Q: The target is a sulfatase N-terminal domain-containing protein, with this sequence: MGLSAGLGHNGGPELAGLSWRGHCWRTARARLLPNLPLEVVRLRVRRAAELGLDYKTYAGIRASTGHDLVAFLFSSNALRILRQGQALPADRAVKLGAIQSTRLIGLAVPPLAAQTLAEAAPILAQTHSAPPLLGSFNQARDQLRAVLGKTPSDTVLLIGDHGLEAEWCAAGRLAGYLPAARYFGA

The starting minibinder is: MDAWYRFLYRRIDEAAKSPEVRRNARRLDLLLEFLRSRRELGRDDPRFRRLYDSAARVYERLVREVAAQ

Backbone model:
């Protein structure tokens, strides 16, 4: 029964602002979804905390993709590292340090170089060039495929700072997009 | 920073020439919002203001084209 996998709400519109995962038909079906068993809810509450996500956000991602998260993509804008010489803010460093069992991948938004981002935020396991702001769908797709390699894209959450970065979620077929203000609180 | 401005100017020019008028109007609106929120990046750089004005000109043209459809 695919209905029990629905997790109690439609995560589509909030996750992306794009409709590739938030299929309109899911809104009509959300009221038919059963509540999760308490033990599953407890596990997902714990996993959400490990990821620094509120439960509703994490549960929505699970409902939409059917998968846990294995990686984050953080844009350099979301990390407040906009140019050489800037350091990862302490509040961001604390939150990143608390994330468990997930890869932390940085996307250096041009003209910031990936190496500069890596030096400013050594907590990141990998850094790569981000798709350029205002880039084409295909440019974002190809760059994100190169970044993720064999990692299933729908297990990756994008933390970005702006609507143009949110477009990368659809281009990369990512698990979702969450604004930095929601993730970090600022 | 020269490469960053060059990239964005090229993308703005491509948006101006593209038949996807409605889509590109929305994307330029988002770019303008981004540039406004990041004014500190261009505080001492007149190139930042010129980029903003260029994006705004194309945006306004595309909005007029959408309204004429």
């Amino acid at each position: 029964m695919g209905l029990s996998a629905g997790l109690g709400h439609n995560g589509g519109p909030e996750l992306a602002g794009l409709s590739w995962r938030g299929h309109c038909w899911r809104t009509a079906r959300a009221r038919l979804l059963p509540n999760l068993p308490l033990e599953v809810v407890r596990l997902r509450v714990r996993r959400a905390a490990e990821l620094g996500l509120d439960y509703k956000t994490y549960a929505g991602i699970r409902a939409s993709t059917g998968h846990d998260l294995v990686a984050f993509l953080f844009s350099s804008n979301a990390l407040r590292i906009l140019r050489q010489g800037q350091a990862l803010p302490a509040d961001r460093a604390v939150k990143l340090g608390a994330i468990q069992s997930t890869r932390l991948i940085g996307l250096a938004v041009p003209p910031l170089a990936a190496q500069t981002l890596a030096e400013a935020a050594p907590i990141l396991a990998q850094t790569h060039s981000a798709p350029p702001l205002l880039g084409s769908f295909n440019q974002a797709r190809d760059q994100l495929r190169a970044v993720l390699g064999k990692t299933p894209s729908d297990t990756v959450l994008l933390i970005g700072d702006h609507g143009l970065e949110a477009e990368w979620c659809a281009a990369g077929r990512l698990a979702g997009y969450l604004p930095a203000a929601r993730y970090f609180g600022a | 920073m020269d490469a960053w401005y060059r990239f964005l100017y090229r993308r703005i020019d491509e948006a101006a020439k593209s038949p996807e008028v409605r889509r590109n109007a929305r994307r330029l609106d988002l770019l303008l919002e981004f540039l406004r929120s990041r004014r500190e990046l261009g505080r001492d750089d007149p190139r930042f203001r010129r980029l903003y004005d260029s994006a705004a000109r194309v945006y306004e043209r595309l909005v007029r084209e959408v309204a004429a459809q």

A: All structures and outcomes here are computed predictions, and none has been confirmed by experiment.

Q: What does L8W do in the binder's first helix?

A: It is predicted to impair binding. The binder's Leu8 only grazes the target's Leu133 and Leu134, and with tryptophan the model cannot place the binder reliably. The bulky indole may fit poorly beside that target loop. The starting sequence remains the working design.

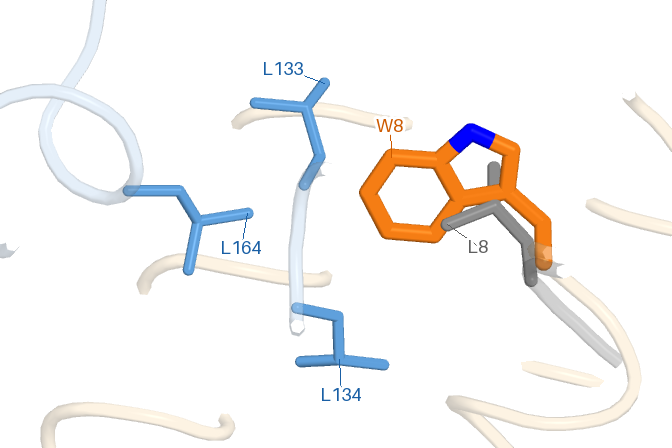
L8W is overlaid on the earlier pose, with the old side chain in gray, the new one in orange, and target residues Leu133, Leu134 and Leu164 in blue. Dashes in these pictures mark polar contacts in a single prediction; the text counts only contacts that most of the models share.

Q: And lysine at the same position, L8K?

A: This candidate is also less likely to bind, by the model. No dependable arrangement of the complex emerges, so there are no new contacts to inspect. A charged amine is plausibly a poor neighbour for the two target leucines, and Leu8 stays.

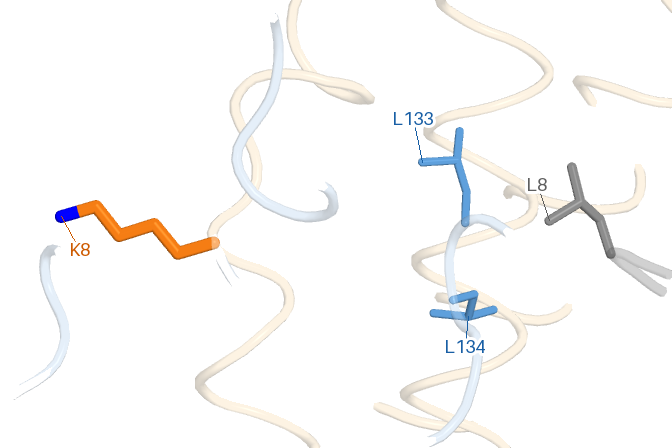
L8K is laid onto the earlier pose beside the target's Leu133 and Leu134.

Q: How does F34V fare, in the second helix?

A: It is predicted to weaken binding greatly. The binder's Phe34 rests against the target's Asn77, Leu133 and His162, and its backbone hydrogen-bonds to His162. With valine the binder's placement becomes uncertain. A short, branched side chain probably cannot span the surface that the ring covers.

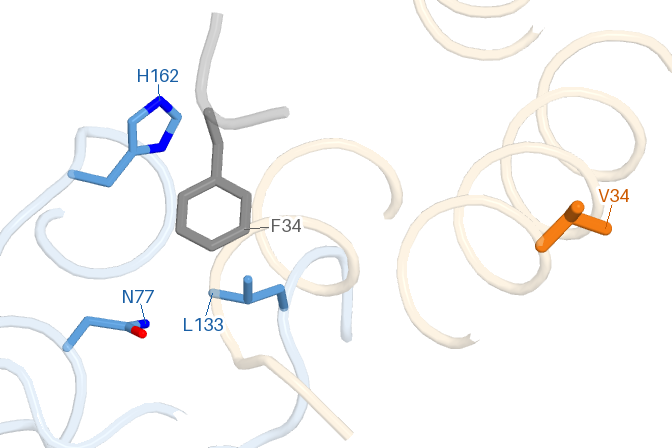
F34V appears on the earlier pose with target residues Asn77, Leu133 and His162.

Q: What about R27M, earlier in that helix?

A: The mutation is predicted to be deleterious. The binder's Arg27 hydrogen-bonds to the backbone of the target's Leu134 and Gly135, lies against Leu134 and Glu167, and forms a salt bridge with Glu167. Methionine is long and flexible but has neither the charge nor the hydrogen-bond donors, which may explain why no convincing complex results.

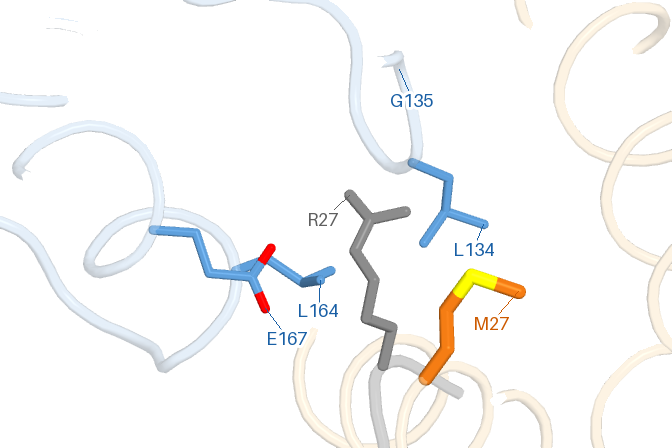
R27M is shown with the target's Leu134, Gly135, Leu164 and Glu167.

Q: What happens with E33Y, also in the second helix?

A: By the model, this candidate is far less likely to bind. The binder's Glu33 only brushes the target's His162, yet tyrosine leaves the model unsure where the binder sits. So light a contact does not explain so large an effect. Glu33 is retained.

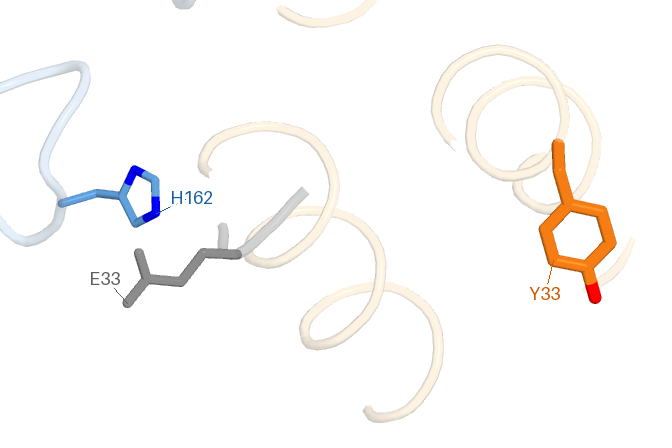
E33Y is superimposed on the earlier pose near the target's His162.

Q: Returning to position 27, what does R27Y give?

A: It is predicted to weaken binding, and the binder has no well-defined position. Tyrosine can donate a hydrogen bond, but it cannot replace arginine's salt bridge to the target's Glu167. Together with the methionine result, this suggests that the site favors a positive group able to reach both the acid and the loop backbone.

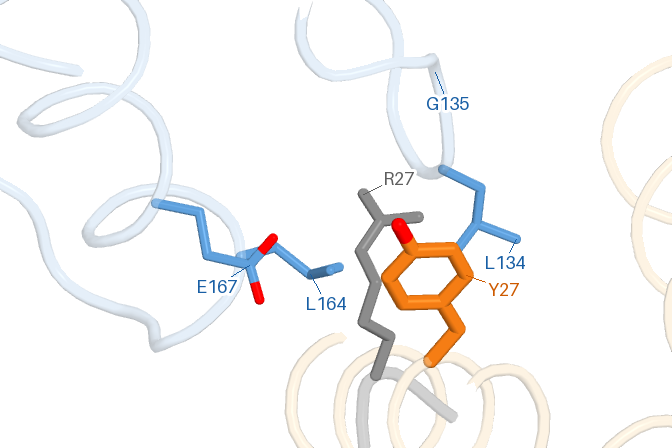
R27Y is drawn among target residues Leu134, Gly135, Leu164 and Glu167.

Q: How does L30M, one turn along the helix, compare?

A: It is predicted to be neutral. The binder's Met30 lies against the target's Gly163 and Leu164, as Leu30 does, though the backbone hydrogen bond to the target's His162 is no longer seen. A flexible hydrophobic side chain of similar size seems to cover this patch about equally well. The working design keeps leucine.

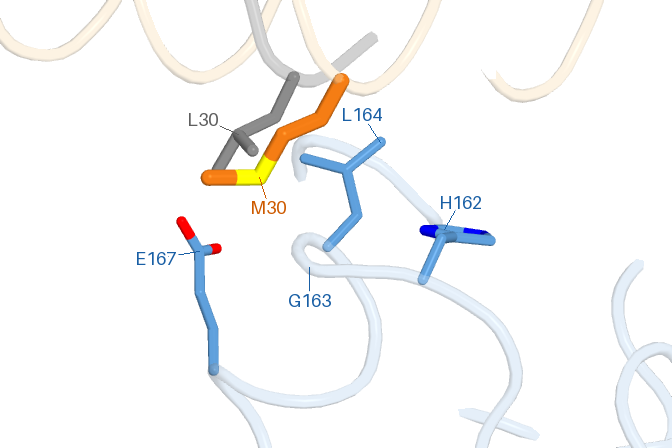
L30M is shown beside the target's His162, Gly163, Leu164 and Glu167.

Q: And L31P, next door?

A: Proline is predicted to impair binding severely. The binder's Leu31 contacts the target's Leu164, whereas the mutant cannot be placed with any certainty. Proline lacks the backbone amide hydrogen that a helix relies on, so it probably distorts the segment that also carries the binder's Arg27, Leu30 and Phe34.

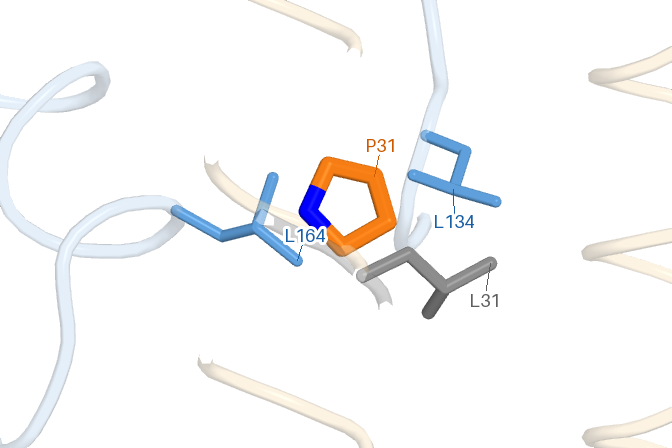
L31P appears with target residues Leu134 and Leu164.

Q: What is the outcome for F34Q?

A: It is predicted to be strongly deleterious. The ring's packing against the target's Asn77, Leu133 and His162 gives way to an unresolved interface. Glutamine reaches farther than valine but is polar and flexible, so the two results point to a need for a broad aromatic face.

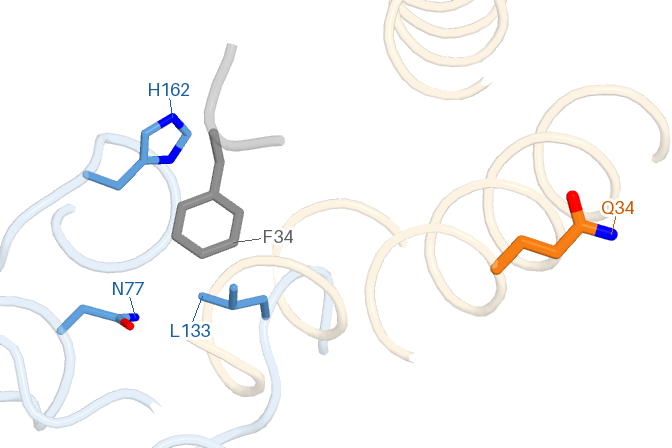
F34Q is placed on the earlier pose with the target's Asn77, Leu133 and His162.

Q: And F34Y?

A: This mutation is predicted to improve binding, and the candidate becomes the working design. Tyr34 keeps the packing against the target's Asn77, Leu133 and His162, along with the backbone hydrogen bond. Elsewhere, the binder's Glu40 gains a hydrogen bond to the target's Gln86 and another, through its own backbone, to the target's Arg83. The binder's Leu41 now meets the target's Pro111. The added hydroxyl has no evident partner, so the benefit may come from a small change in how the helix sits.

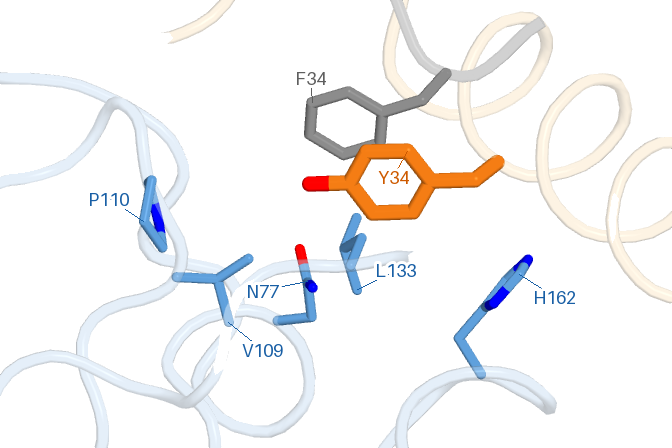
F34Y is shown with target residues Asn77, Val109, Pro110, Leu133 and His162.

Q: With Tyr34 in place, what does L30V do?

A: It makes binding much less likely, by the model. Here the binder's Leu30 touches the target's His162, Gly163 and Leu164 and keeps its backbone hydrogen bond to His162. Valine yields no trustworthy complex. Since methionine is tolerated in the earlier background, hydrophobicity alone seems insufficient: valine is shorter, and its branching next to the backbone suits a helix less well.

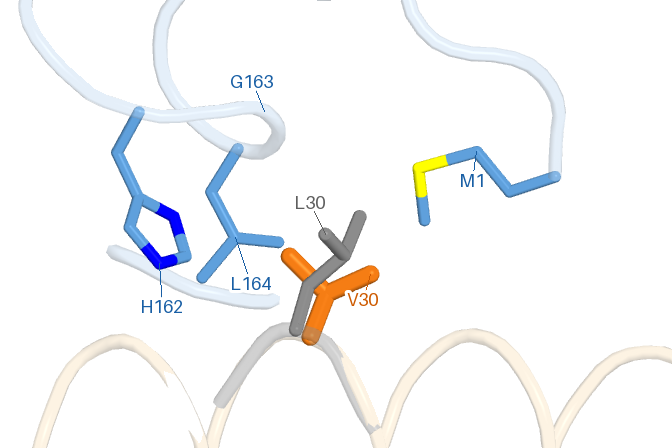
L30V is drawn with the target's Met1, His162, Gly163 and Leu164.

Q: How does L31F turn out?

A: It is predicted to strengthen binding. In the working design, Leu31 makes only glancing contact with the target's Leu134, His162 and Leu164. Phe31 settles against both leucines, and the larger ring plausibly fills space between them. It is carried forward with Tyr34.

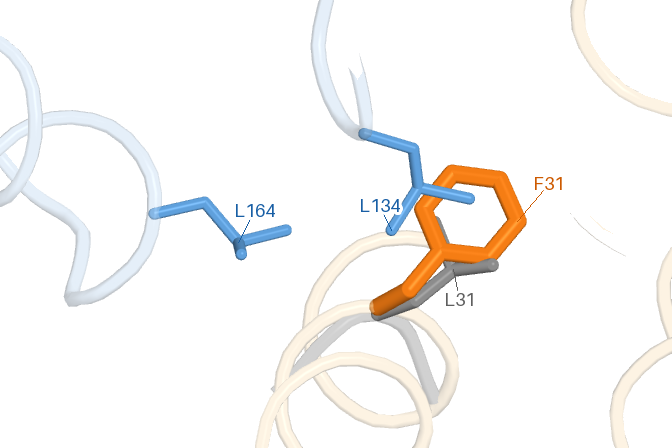
L31F appears beside the target's Leu134 and Leu164.

Q: Back in the first helix, what about L8Y?

A: The model predicts that it impairs binding. The binder's Leu8 now sits against the target's Leu134, while Tyr8 contacts Leu133 instead and hydrogen-bonds to the backbone of the target's Pro110. The binder's Trp4 loses its own bond to that backbone, and its Glu40 loses the bond to the target's Gln86. Meanwhile the target's Arg83 gains packing from the binder's Leu41 and is no longer near the like charge of the binder's Arg43. The losses apparently outweigh the gains, so a new hydrogen bond need not be a net benefit. Leu8 stays.

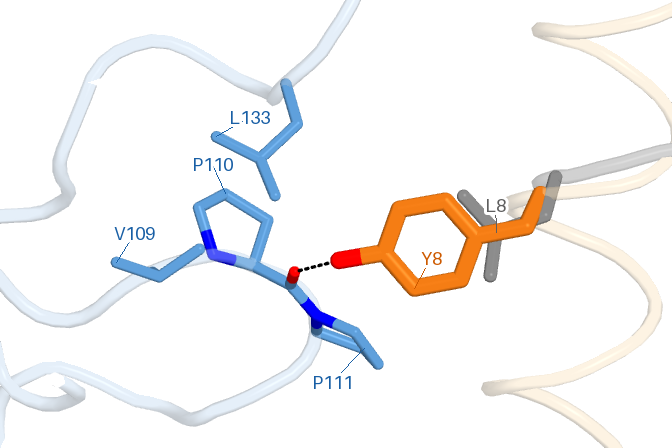
L8Y is shown with the old binder laid onto the new pose, near target residues Val109, Pro110, Pro111 and Leu133.

Q: What does the neighbouring mutation F7K do?

A: It is predicted to weaken binding sharply. The binder's Phe7 lies against the target's Pro132, but lysine finds no lasting contact. The binder also loses Leu8's packing on the target's Leu134, Arg11's hydrogen bond to that residue's backbone, and Glu40's bond to the target's Gln86. Aromatic rings pack well on proline, and this one may hold the first helix against the loop.

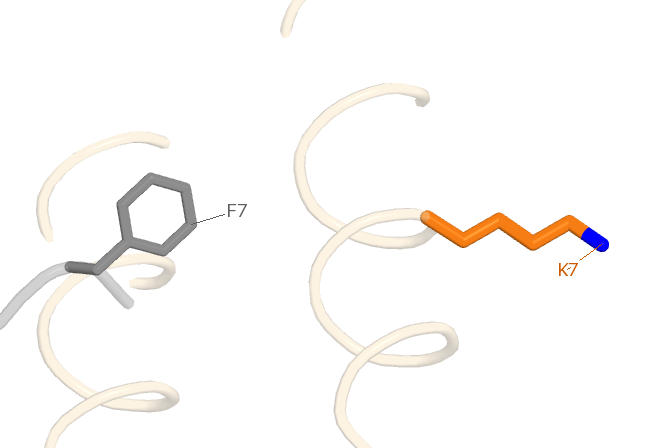
F7K is shown with the old binder laid onto the new pose and no target residue close enough to draw.

Q: And G42Y, in the second helix?

A: It is predicted to be beneficial and joins the working design. The binder's Gly42 has no persistent target contact, and Tyr42 just skims the target's Pro111. The binder's Leu41 gains packing on the target's Arg83, and its Arg43 no longer lies near that like charge, although its Glu40 loses the bond to the target's Gln86. These same shifts accompany L8Y, so they do not settle the cause. Replacing a flexible glycine may also steady the helix.

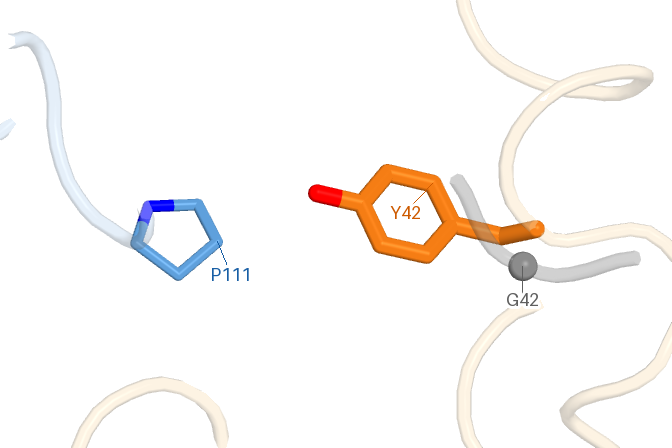
G42Y appears next to the target's Pro111.

Q: What does F31M give?

A: This candidate is far less likely to bind, by the model, so Phe31 stays. Met31 still touches the target's Leu134 but loses Leu164. The binder's Phe7, Leu8 and Arg11 also lose their packing on the target's Gln139, Leu134 and Ser136, respectively. A rigid ring bridging both leucines seems to help seat the first helix too.

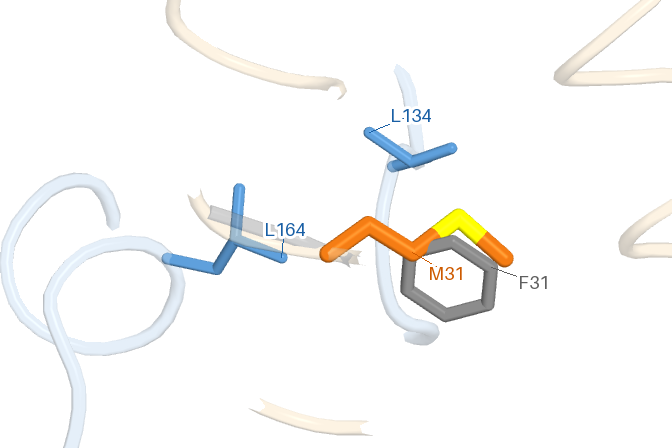
F31M is drawn with target residues Leu134 and Leu164.

Q: Which design comes out best overall?

A: The one carrying L31F, F34Y and G42Y, which the model places confidently and rates far more likely to bind than the start. Its sequence is: MDAWYRFLYRRIDEAAKSPEVRRNARRLDLFLEYLRSRRELYRDDPRFRRLYDSAARVYERLVREVAAQ

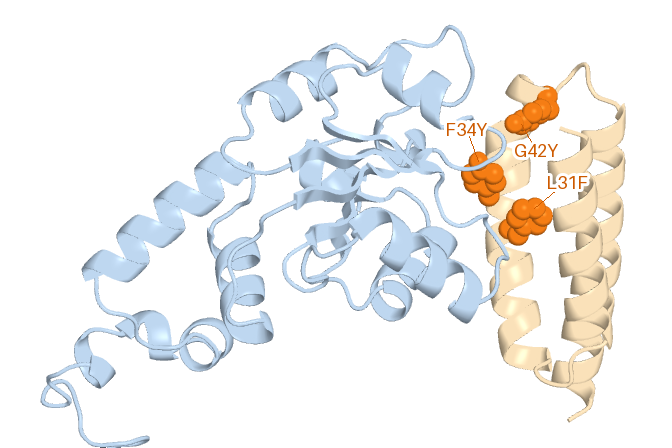
The whole final complex is shown with the target in pale blue, the binder in pale orange, and the side chains that differ from the start as orange spheres.

Q: What does this target want from a binder?

A: The predictions favor hydrophobic cover for the target's loop from Pro132 to Leu134 and its patch from His162 to Leu164. On the binder, that means aromatic rings at positions 7, 31 and 34, with tyrosine preferred at 34, plus leucine at 8 and leucine or methionine at 30.

Around this core, they favor the binder's Arg27, which pairs with the target's Glu167 and bonds to the backbone of Gly135, and tyrosine over glycine at binder position 42. The binder's Trp4, Arg11 and Arg38 add hydrogen bonds to the target's Pro110, Leu134 and Asn77, respectively, and its Leu28 and Leu41 add packing, though no candidate varies these five.

The predictions disfavor losing the rings or the arginine at 27, placing valine at 30 or proline at 31, putting tyrosine at 33, and introducing an aromatic or lysine at 8.